Mutating a nanobody against a DUF4280 domain-containing protein

The surface covered by this nanobody lay across strands and neighbouring loops of a DUF4280 domain-containing protein from Actinomycetes, and it mixed hydrophobic side chains with polar and charged ones. All structures and effects on binding described here were computed, with each outcome reflecting a prediction model's assessment of the interface and no measurement.

Target sequence, possibly a single domain of the protein: MPGYLLTTATVATCPHGGSASFTASQDRVLADGAPVLVVSDSTTIAGCPFMVGNVASPCTTVRWQAPAVRVTAGDPVLLDTSVGLCLSAASAPQGTLQISTNQSKVEGT

Starting nanobody: EVQLVESGGGLVQAGGSLRLSCVASGISIRGDALAWYRQPPGNERDWVATIFGDETFYADSVKGRFTVSRDNAKNTLYLQMNSLEPEDTATYYCWDFQNEIWGQGTLVTVSS

Predicted structure:
């Protein structure tokens, strides 16, 4: 399934409004002027206000699946068709990452 | 029509084992984030285990005792529950994060 490459400039949030931060492992392969992200790159979430009952359970990390099959930058690149599972500090899944802004010039499979 | 149907619940003695199944129809579960939740009598649903790609995640209370797995050919999610304790008594539900659907639940009762 083709999709547009995710980069360090991608804007994404957890379902509760926490903001994703991306750390790219390389700065040589770019899309629309920003380093592309790969499946092994760290993605963290800050500012998630999610509560279970009265107890805070913010999303803190993301685990990725469904990266590109053919396009790599050392590892398979992430696409806007990839799935990011948002996890609490206790590794409880709390939803999937929602991409609000991404480049639309470089597509991959 | 998309459905998840749980089965395999029942009465079991403490220390025993039970295997739950969740059969999906109308969708392929391949590549989905799939989870088991449980709802003890009179309480909220609690997360139990998740499988996502090749990764598995477990609540602390079940780690080492429960194993989540899937069989893509049978379109089925499994939960192997070993060393069951009375505190594991609950209705167990499967959940698909991508399709946002619940199953109907299967009751597990662990007697002392």
């Amino acid at each position: 399934m083709p999709g547009y490459l995710l980069t360090t400039a991608t804007v994404a949030t957890c379902p509760h409004g926490g903001s994703a931060s991306f750390t790219a492992s390389q700065d040589r392969v770019l899309a629309d002027g920003a380093p592309v992200l790969v499946v092994s790159d760290s993605t963290t979430i800050a500012g998630c206000p999610f509560m279970v009952g009265n107890v805070a359970s913010p999303c803190t990390t993301v685990r990725w699946q469904a990266p590109a099959v053919r396009v790599t930058a050392g590892d398979p690149v992430l696409l806007d068709t990839s799935v990011g599972l948002c996890l609490s500090a206790a590794s409880a899944p709390q939803g999937t990452l929602q991409i609000s802004t991404n480049q639309s010039k470089v597509e991959g499979t | 029509e998309v459905q998840l149907v749980e089965s395999g619940g029942g009465l079991v003695q403490a220390g025993g084992s039970l295997r739950l199944s969740c059969v999906a129809s109308g969708i392929s579960i391949r590549g989905d984030a799939l989870a088991w939740y449980r709802q003890p009598p009179g309480n909220e649903r609690d997360w139990v285990a998740t499988i996502f790609g090749d990764e598995t995640f477990y609540a602390d209370s079940v780690k080492g005792r429960f194993t989540v797995s899937r069989d893509n050919a049978k379109n089925t999610l499994y939960l192997q529950m070993n060393s069951l304790e009375p505190e594991d008594t609950a209705t167990y539900y499967c959940w698909d994060f991508q399709n946002e659907i619940w199953g109907q639940g299967t009751l597990v009762t662990v007697s002392s």

Residues are numbered sequentially along each chain, without an antibody numbering scheme. All mutations were in the binder's complementarity-determining regions (CDRs), and each variant was compared with its parent, the best design up to that point.

In the starting complex, the binder's framework Trp47 rested on target Ser91, Ala92 and Pro93. In CDR2, Thr50 touched target Pro93, Phe52 lay against target Gln65, Val83 and Leu85, and Glu55 formed a salt bridge with target Arg63, which Phe57 also contacted. Phe97 in CDR3 met target Pro93 and Gly95.

1. With p.Asp54Asn in CDR2 and p.Phe97Leu in CDR3, the modelled interaction got stronger. The smaller, still hydrophobic Leu97 lay against target Gln94, whereas phenylalanine had covered target Pro93 and Gly95. Position 54 lost a negative charge but made no stable contact in either form. Either mutation could have been responsible, and both passed into the new parent.

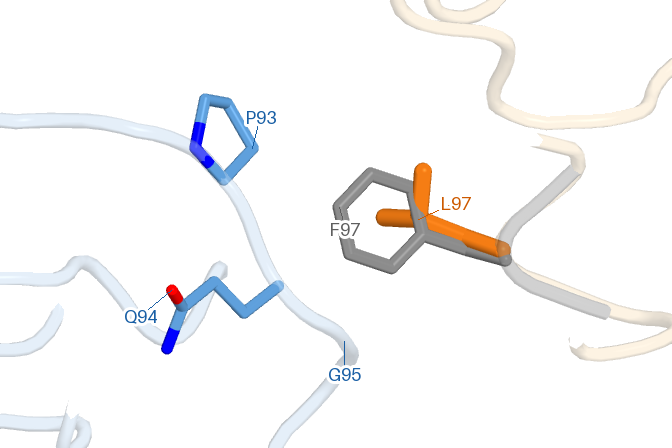
p.Phe97Leu near target Pro93, Gln94 and Gly95, with the old binder overlaid on the new pose, the old side chain gray, the new one orange and target residues blue. Here and below, any dashes link polar atoms that lie close in one sampled model; the description keeps to bonds found in a majority of the models.

2. The CDR2 mutations p.Thr50Arg, p.Glu55Asp and p.Phe57Trp ranked far worse, leaving no reliable binding pose. In the parent, Thr50 touched target Pro93, Phe57 covered target Leu85 and Pro93, and Glu55 paired with target Arg63 while hydrogen-bonding to target Gln65. Added bulk and charge beside the proline may have crowded the interface, and aspartate had less reach than glutamate.

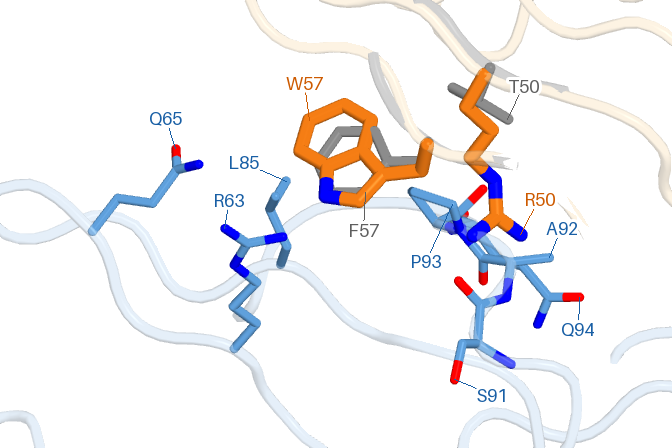
p.Phe57Trp and p.Thr50Arg overlaid on the parent's pose, near target Arg63, Leu85 and Pro93.

3. Pairing p.Thr50Ile with p.Glu55Leu in CDR2 sent computed binding sharply down, and the model could not place the binder with confidence. Isoleucine put a larger, wholly nonpolar group where threonine had met target Pro93. Leucine could not reproduce glutamate's polar bonds to target Arg63 and Gln65. The pair did not reveal which change mattered more.

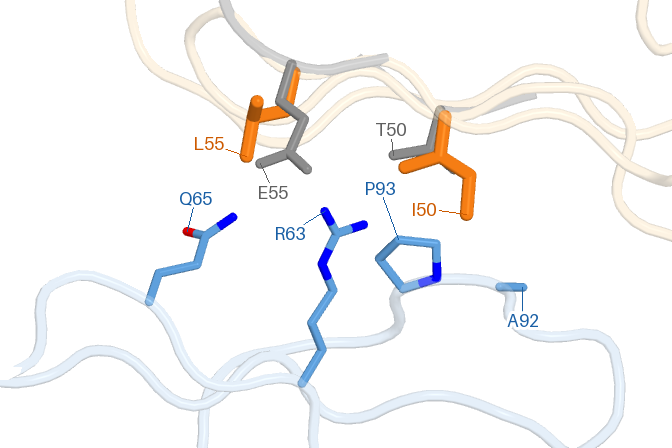
p.Glu55Leu and p.Thr50Ile overlaid on the parent's pose, near target Arg63, Gln65 and Pro93.

4. The CDR3 mutation p.Glu100Gln left predicted binding about the same. Glutamate had no lasting contact, and the neutral glutamine only grazed target His16, Phe50 and Gln94. Elsewhere, binder Phe52 reached target Gln65 and Leu97 reached target Pro93, without evident benefit. The parent was retained.

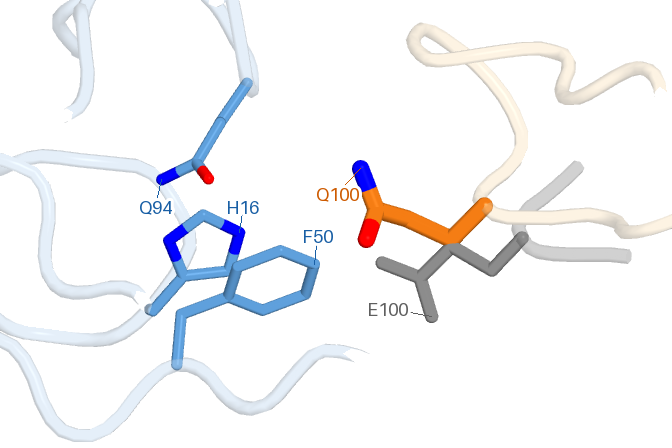
p.Glu100Gln beside target His16, Phe50 and Gln94.

5. A variant carrying p.Thr50Tyr and p.Phe52Pro in CDR2, with p.Leu97Gln in CDR3, was predicted to bind much more weakly. No dependable pose remained. Tyrosine added a large ring at the contact with target Pro93, proline removed the aromatic surface facing target Leu85 and constrained the backbone, and glutamine replaced a hydrophobic contact with target Gln94. Any of these could have been damaging.

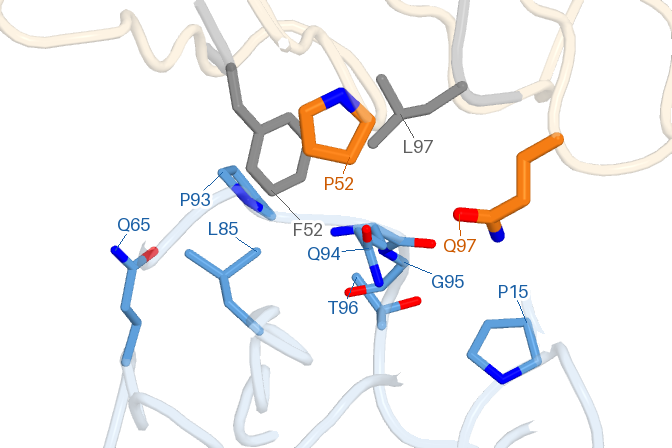
p.Leu97Gln and p.Phe52Pro, shown with target Leu85, Pro93 and Gln94.

6. On its own, p.Leu97Asp in CDR3 made the modelled interaction far weaker and the pose uncertain. Leucine had rested against target Gln94. Aspartate has a similar branched shape but carries a charge that is costly to remove from water, so the result suggested that this site needed a nonpolar side chain.

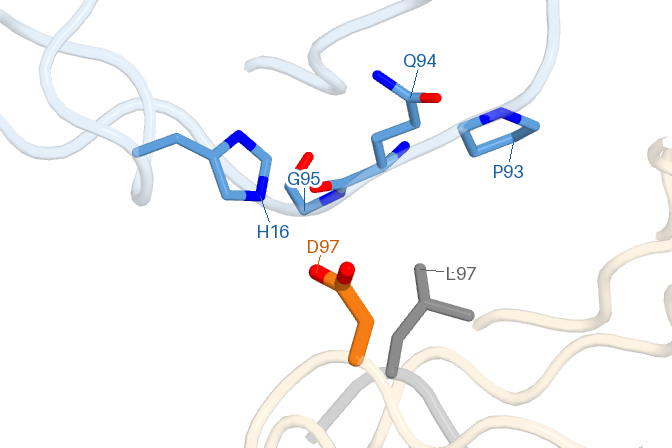
p.Leu97Asp near target His16, Pro93, Gln94 and Gly95.

7. When p.Phe52Met and p.Phe57Tyr in CDR2 accompanied p.Leu97Asp in CDR3, the variant ranked far worse and lacked a credible pose. The mutations altered the rings facing target Leu85 and Pro93 and the leucine facing target Gln94. Because Asp97 alone had been enough to unsettle the complex, little could be learned about the other substitutions, except that they did not rescue it.

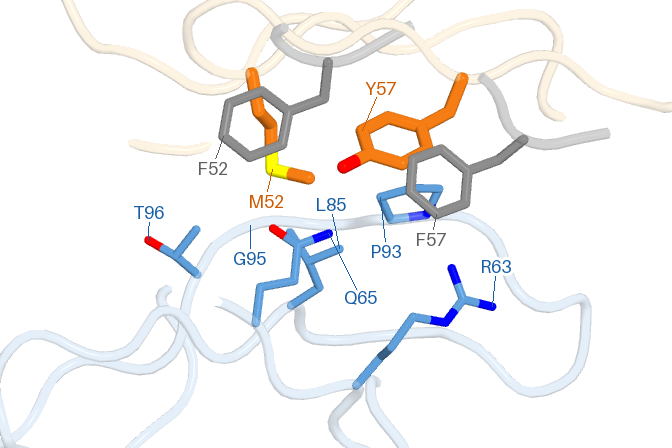
p.Phe57Tyr and p.Phe52Met, shown with target Arg63, Leu85 and Pro93.

8. Computed binding fell steeply with p.Phe57His in CDR2 and p.Trp95Arg in CDR3, and the binder's placement became unreliable. Phe57 had covered target Leu85 and Pro93, while Trp95 had lain against target Phe50. Both mutations put more polar groups opposite hydrophobic partners, a plausible explanation for their combined effect.

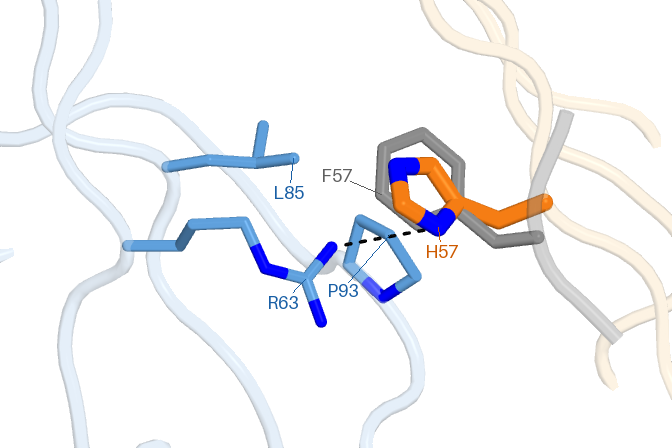
p.Phe57His near target Arg63, Leu85 and Pro93.

9. With p.Asp32His in CDR1, the binder was predicted to bind much more tightly. Neither side chain made a stable target contact, but the pose shifted. Framework Tyr37 left target Val52 and hydrogen-bonded to the backbone of target Pro93, while framework Glu44 took up the contact with Val52. Binder Phe52 reached target Arg63, and Phe57 lost target Leu85 and Pro93. The effect appeared indirect, perhaps arising from loop shape or the loss of a negative charge. This variant became the parent.

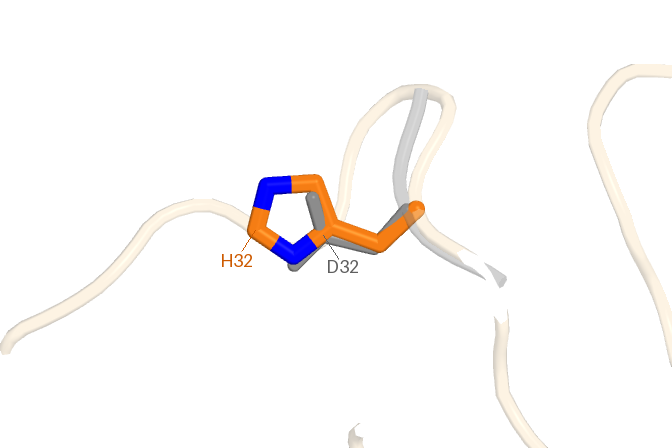
p.Asp32His, with the old binder overlaid on the new pose and no target residue close enough to draw.

10. The combination of p.Thr50Val and p.Gly53His in CDR2 with p.Trp95Gly in CDR3 ranked far worse. Valine, close to threonine in size, still touched target Pro93. His53 lay against target Gln65 and Ala66, replacing glycine's backbone hydrogen bond to Gln65, and Gly95 in the binder lost tryptophan's contact with target Gln94. Binder Phe57 regained target Leu85 and Pro93, but Glu44, Trp47 and Phe52 each gave up a contact. Losing the large ring or the hydrogen bond may have outweighed the gains.

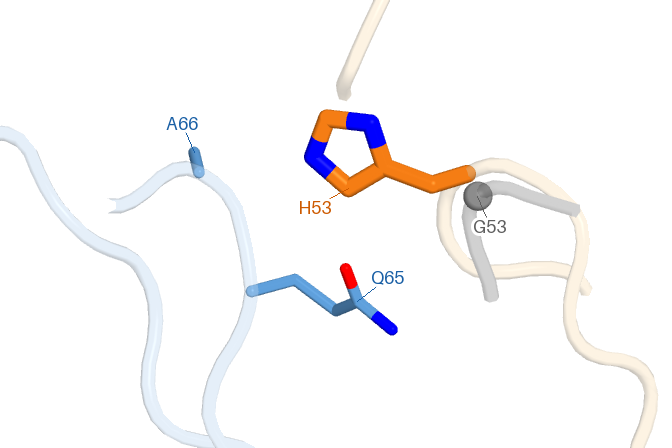
p.Gly53His beside target Gln65 and Ala66.

11. Introducing p.Ala33Met into CDR1 made no appreciable difference to computed binding. Alanine had only brushed target Leu85, whereas the longer methionine extended along target Pro93, Gln94 and Gly95. The pose shifted, moving binder Tyr37 to target Val52, Glu44 to target Val55, and Phe52 from target Arg63 to Thr96. The Tyr37 hydrogen bond disappeared, so gains and losses may have cancelled. The mutation was not kept.

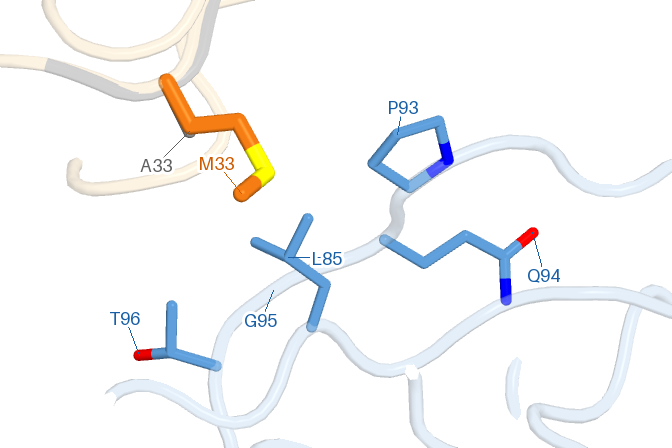
p.Ala33Met near target Leu85, Pro93, Gln94 and Gly95, with the old binder overlaid on the new pose.

12. Together, p.Ala33Met in CDR1, p.Glu55Leu in CDR2 and p.Leu97Phe in CDR3 strengthened the modelled interaction. Met33 again lay along target Pro93 to Gly95, with a similar shift in pose. Leu55 rested on target Gln65, giving up the hydrogen bond to it and the salt bridge to target Arg63. Phe97 met target Phe50 and Gln94, whereas leucine had contacted target Leu85, Pro93 and Gly95. Methionine and phenylalanine may have divided this surface productively, although no mutation could be credited individually. The salt bridge was evidently dispensable here, and all three mutations entered the parent.

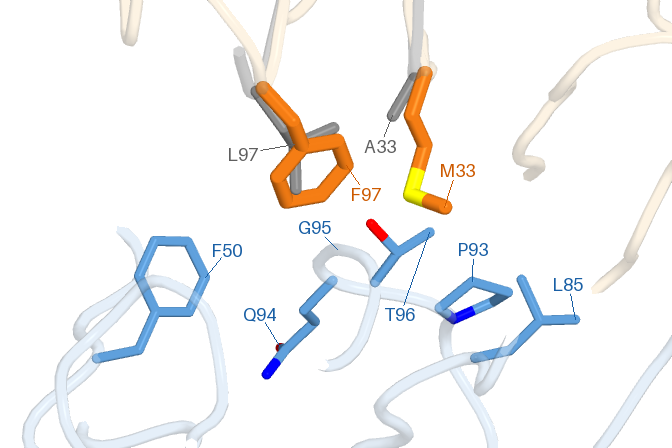
p.Leu97Phe and p.Ala33Met near target Phe50 and Pro93 to Gly95, with the old binder overlaid on the new pose.

13. The set p.Met33Ala in CDR1, with p.Phe52Tyr and p.Asn54Asp in CDR2, brought computed binding far down. Alanine could not reach the target's Pro93 to Gly95 stretch, and binder Phe97 moved from target Phe50 onto Pro93, perhaps into the vacated space. Tyr52 preserved the contacts with target Leu85 and Thr96, and position 54 still had no steady partner. Lost methionine packing was a likely contributor, but the added hydroxyl and charge could not be excluded.

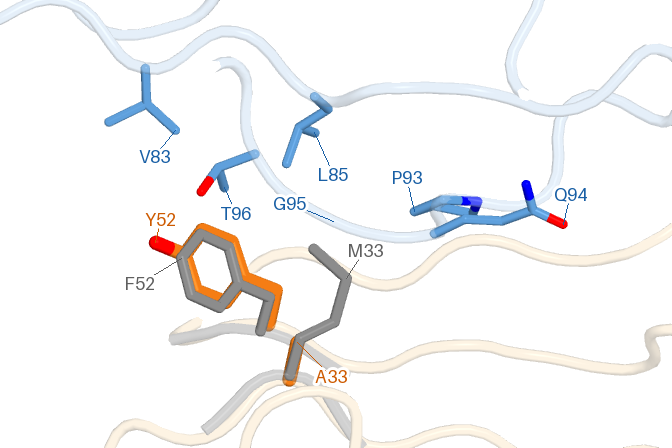
p.Phe52Tyr and p.Met33Ala near target Leu85 and Pro93 to Thr96.

14. Changing CDR2 through p.Phe52Leu, p.Leu55Asn and p.Phe57Val gave a much weaker modelled interaction. Leu52 only skimmed target Leu85 and Thr96, and Val57 kept target Pro93 but lost Leu85. Asn55 exchanged packing against target Gln65 for a hydrogen bond to it. The smaller aliphatic groups probably covered Leu85 too poorly for that bond to compensate.

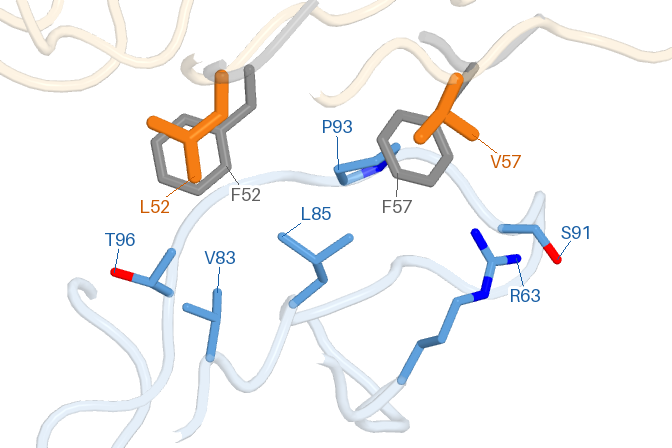
p.Phe57Val and p.Phe52Leu near target Leu85, Pro93 and Thr96.

15. With p.Met33Thr in CDR1 and p.Thr50Trp and p.Leu55Gln in CDR2, the variant ranked far worse and had no trustworthy pose. Threonine lacked methionine's reach along target Pro93 to Gly95, tryptophan may have been too bulky beside target Pro93, and glutamine made the contact with target Gln65 more polar. Their effects could not be separated.

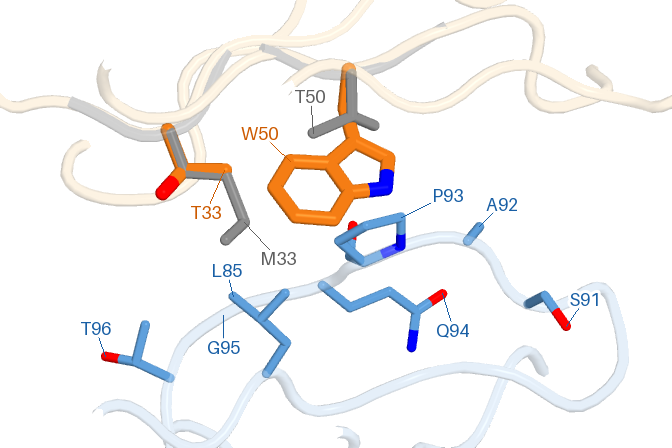
p.Met33Thr and p.Thr50Trp overlaid on the parent's pose, near target Leu85 and Ser91 to Thr96.

16. The mutations p.Phe52Ile and p.Phe57His in CDR2, plus p.Phe97Tyr in CDR3, greatly weakened predicted binding. Ile52 made only glancing contact with target Leu85 and Thr96, while the more polar His57 still lay on target Leu85 and Pro93. Tyr97 kept target Phe50 and Gln94 and added a hydrogen bond to the Pro93 backbone. Binder Trp47 lost target Ser91, and Leu55 lost target Gln65. A new hydrogen bond again seemed insufficient to offset poorer packing.

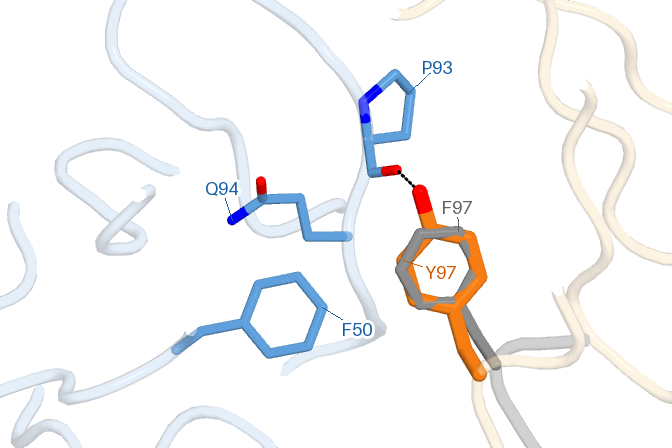
p.Phe97Tyr beside target Phe50, Pro93 and Gln94.

17. After p.Gly31Asn in CDR1, the modelled interaction was essentially unchanged. Neither glycine nor asparagine made a lasting target contact, consistent with a position away from the interface. The parent was retained.

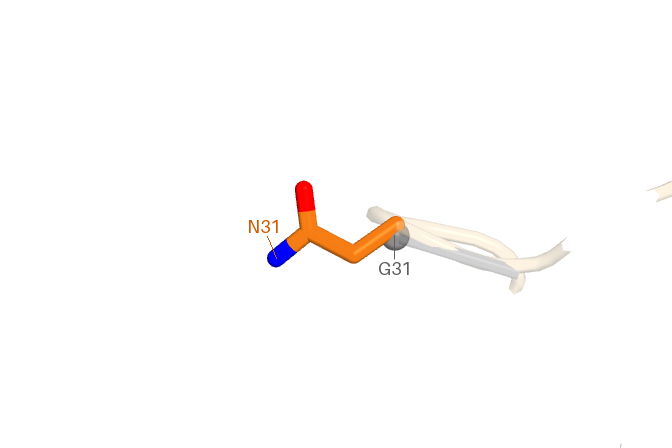
p.Gly31Asn, with no target residue close enough to draw.

Variant 12 was the best design overall. It ranked far better than the starting nanobody and had a confidently predicted interface. It carried p.Asp32His, p.Ala33Met, p.Asp54Asn and p.Glu55Leu, with position 97 restored to phenylalanine.

Final nanobody: EVQLVESGGGLVQAGGSLRLSCVASGISIRGHMLAWYRQPPGNERDWVATIFGNLTFYADSVKGRFTVSRDNAKNTLYLQMNSLEPEDTATYYCWDFQNEIWGQGTLVTVSS

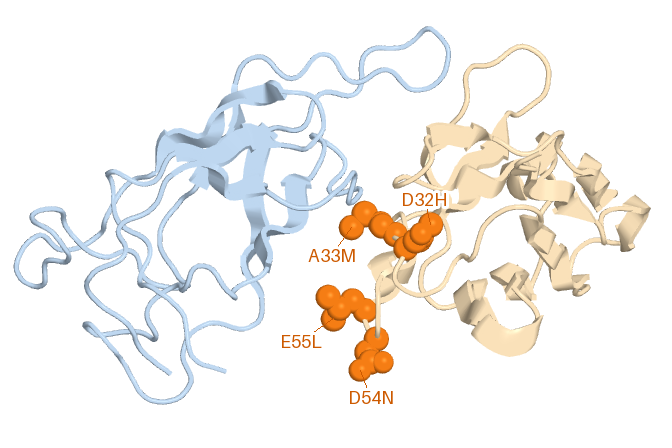
The whole final complex, with the target pale blue, the binder pale orange and side chains that differ from the start as orange spheres.

For this target, the predictions favored close, largely hydrophobic coverage of Leu85 and the loop around Pro93. On the binder, that meant phenylalanines at 52 and 57 over target Leu85, Trp47 and a small residue such as Thr50 at target Pro93, and the long Met33 along target Pro93 to Gly95, though methionine brought no gain alone. Trp95 and Phe97 covered target Phe50, and Leu55 sufficed against target Gln65. Framework Tyr37 and Trp102 met target Val52, with Glu44 on target Val55. Away from direct contact, histidine was strongly preferred to aspartate at binder position 32.

The clearest thing to avoid was a negative charge at binder position 97. The predictions also disfavored variants that enlarged residue 50, replaced Phe52 or Phe57, or removed Trp95, although those mutations were only tested in combinations. Added hydrogen bonds did not rescue variants that had lost nonpolar packing.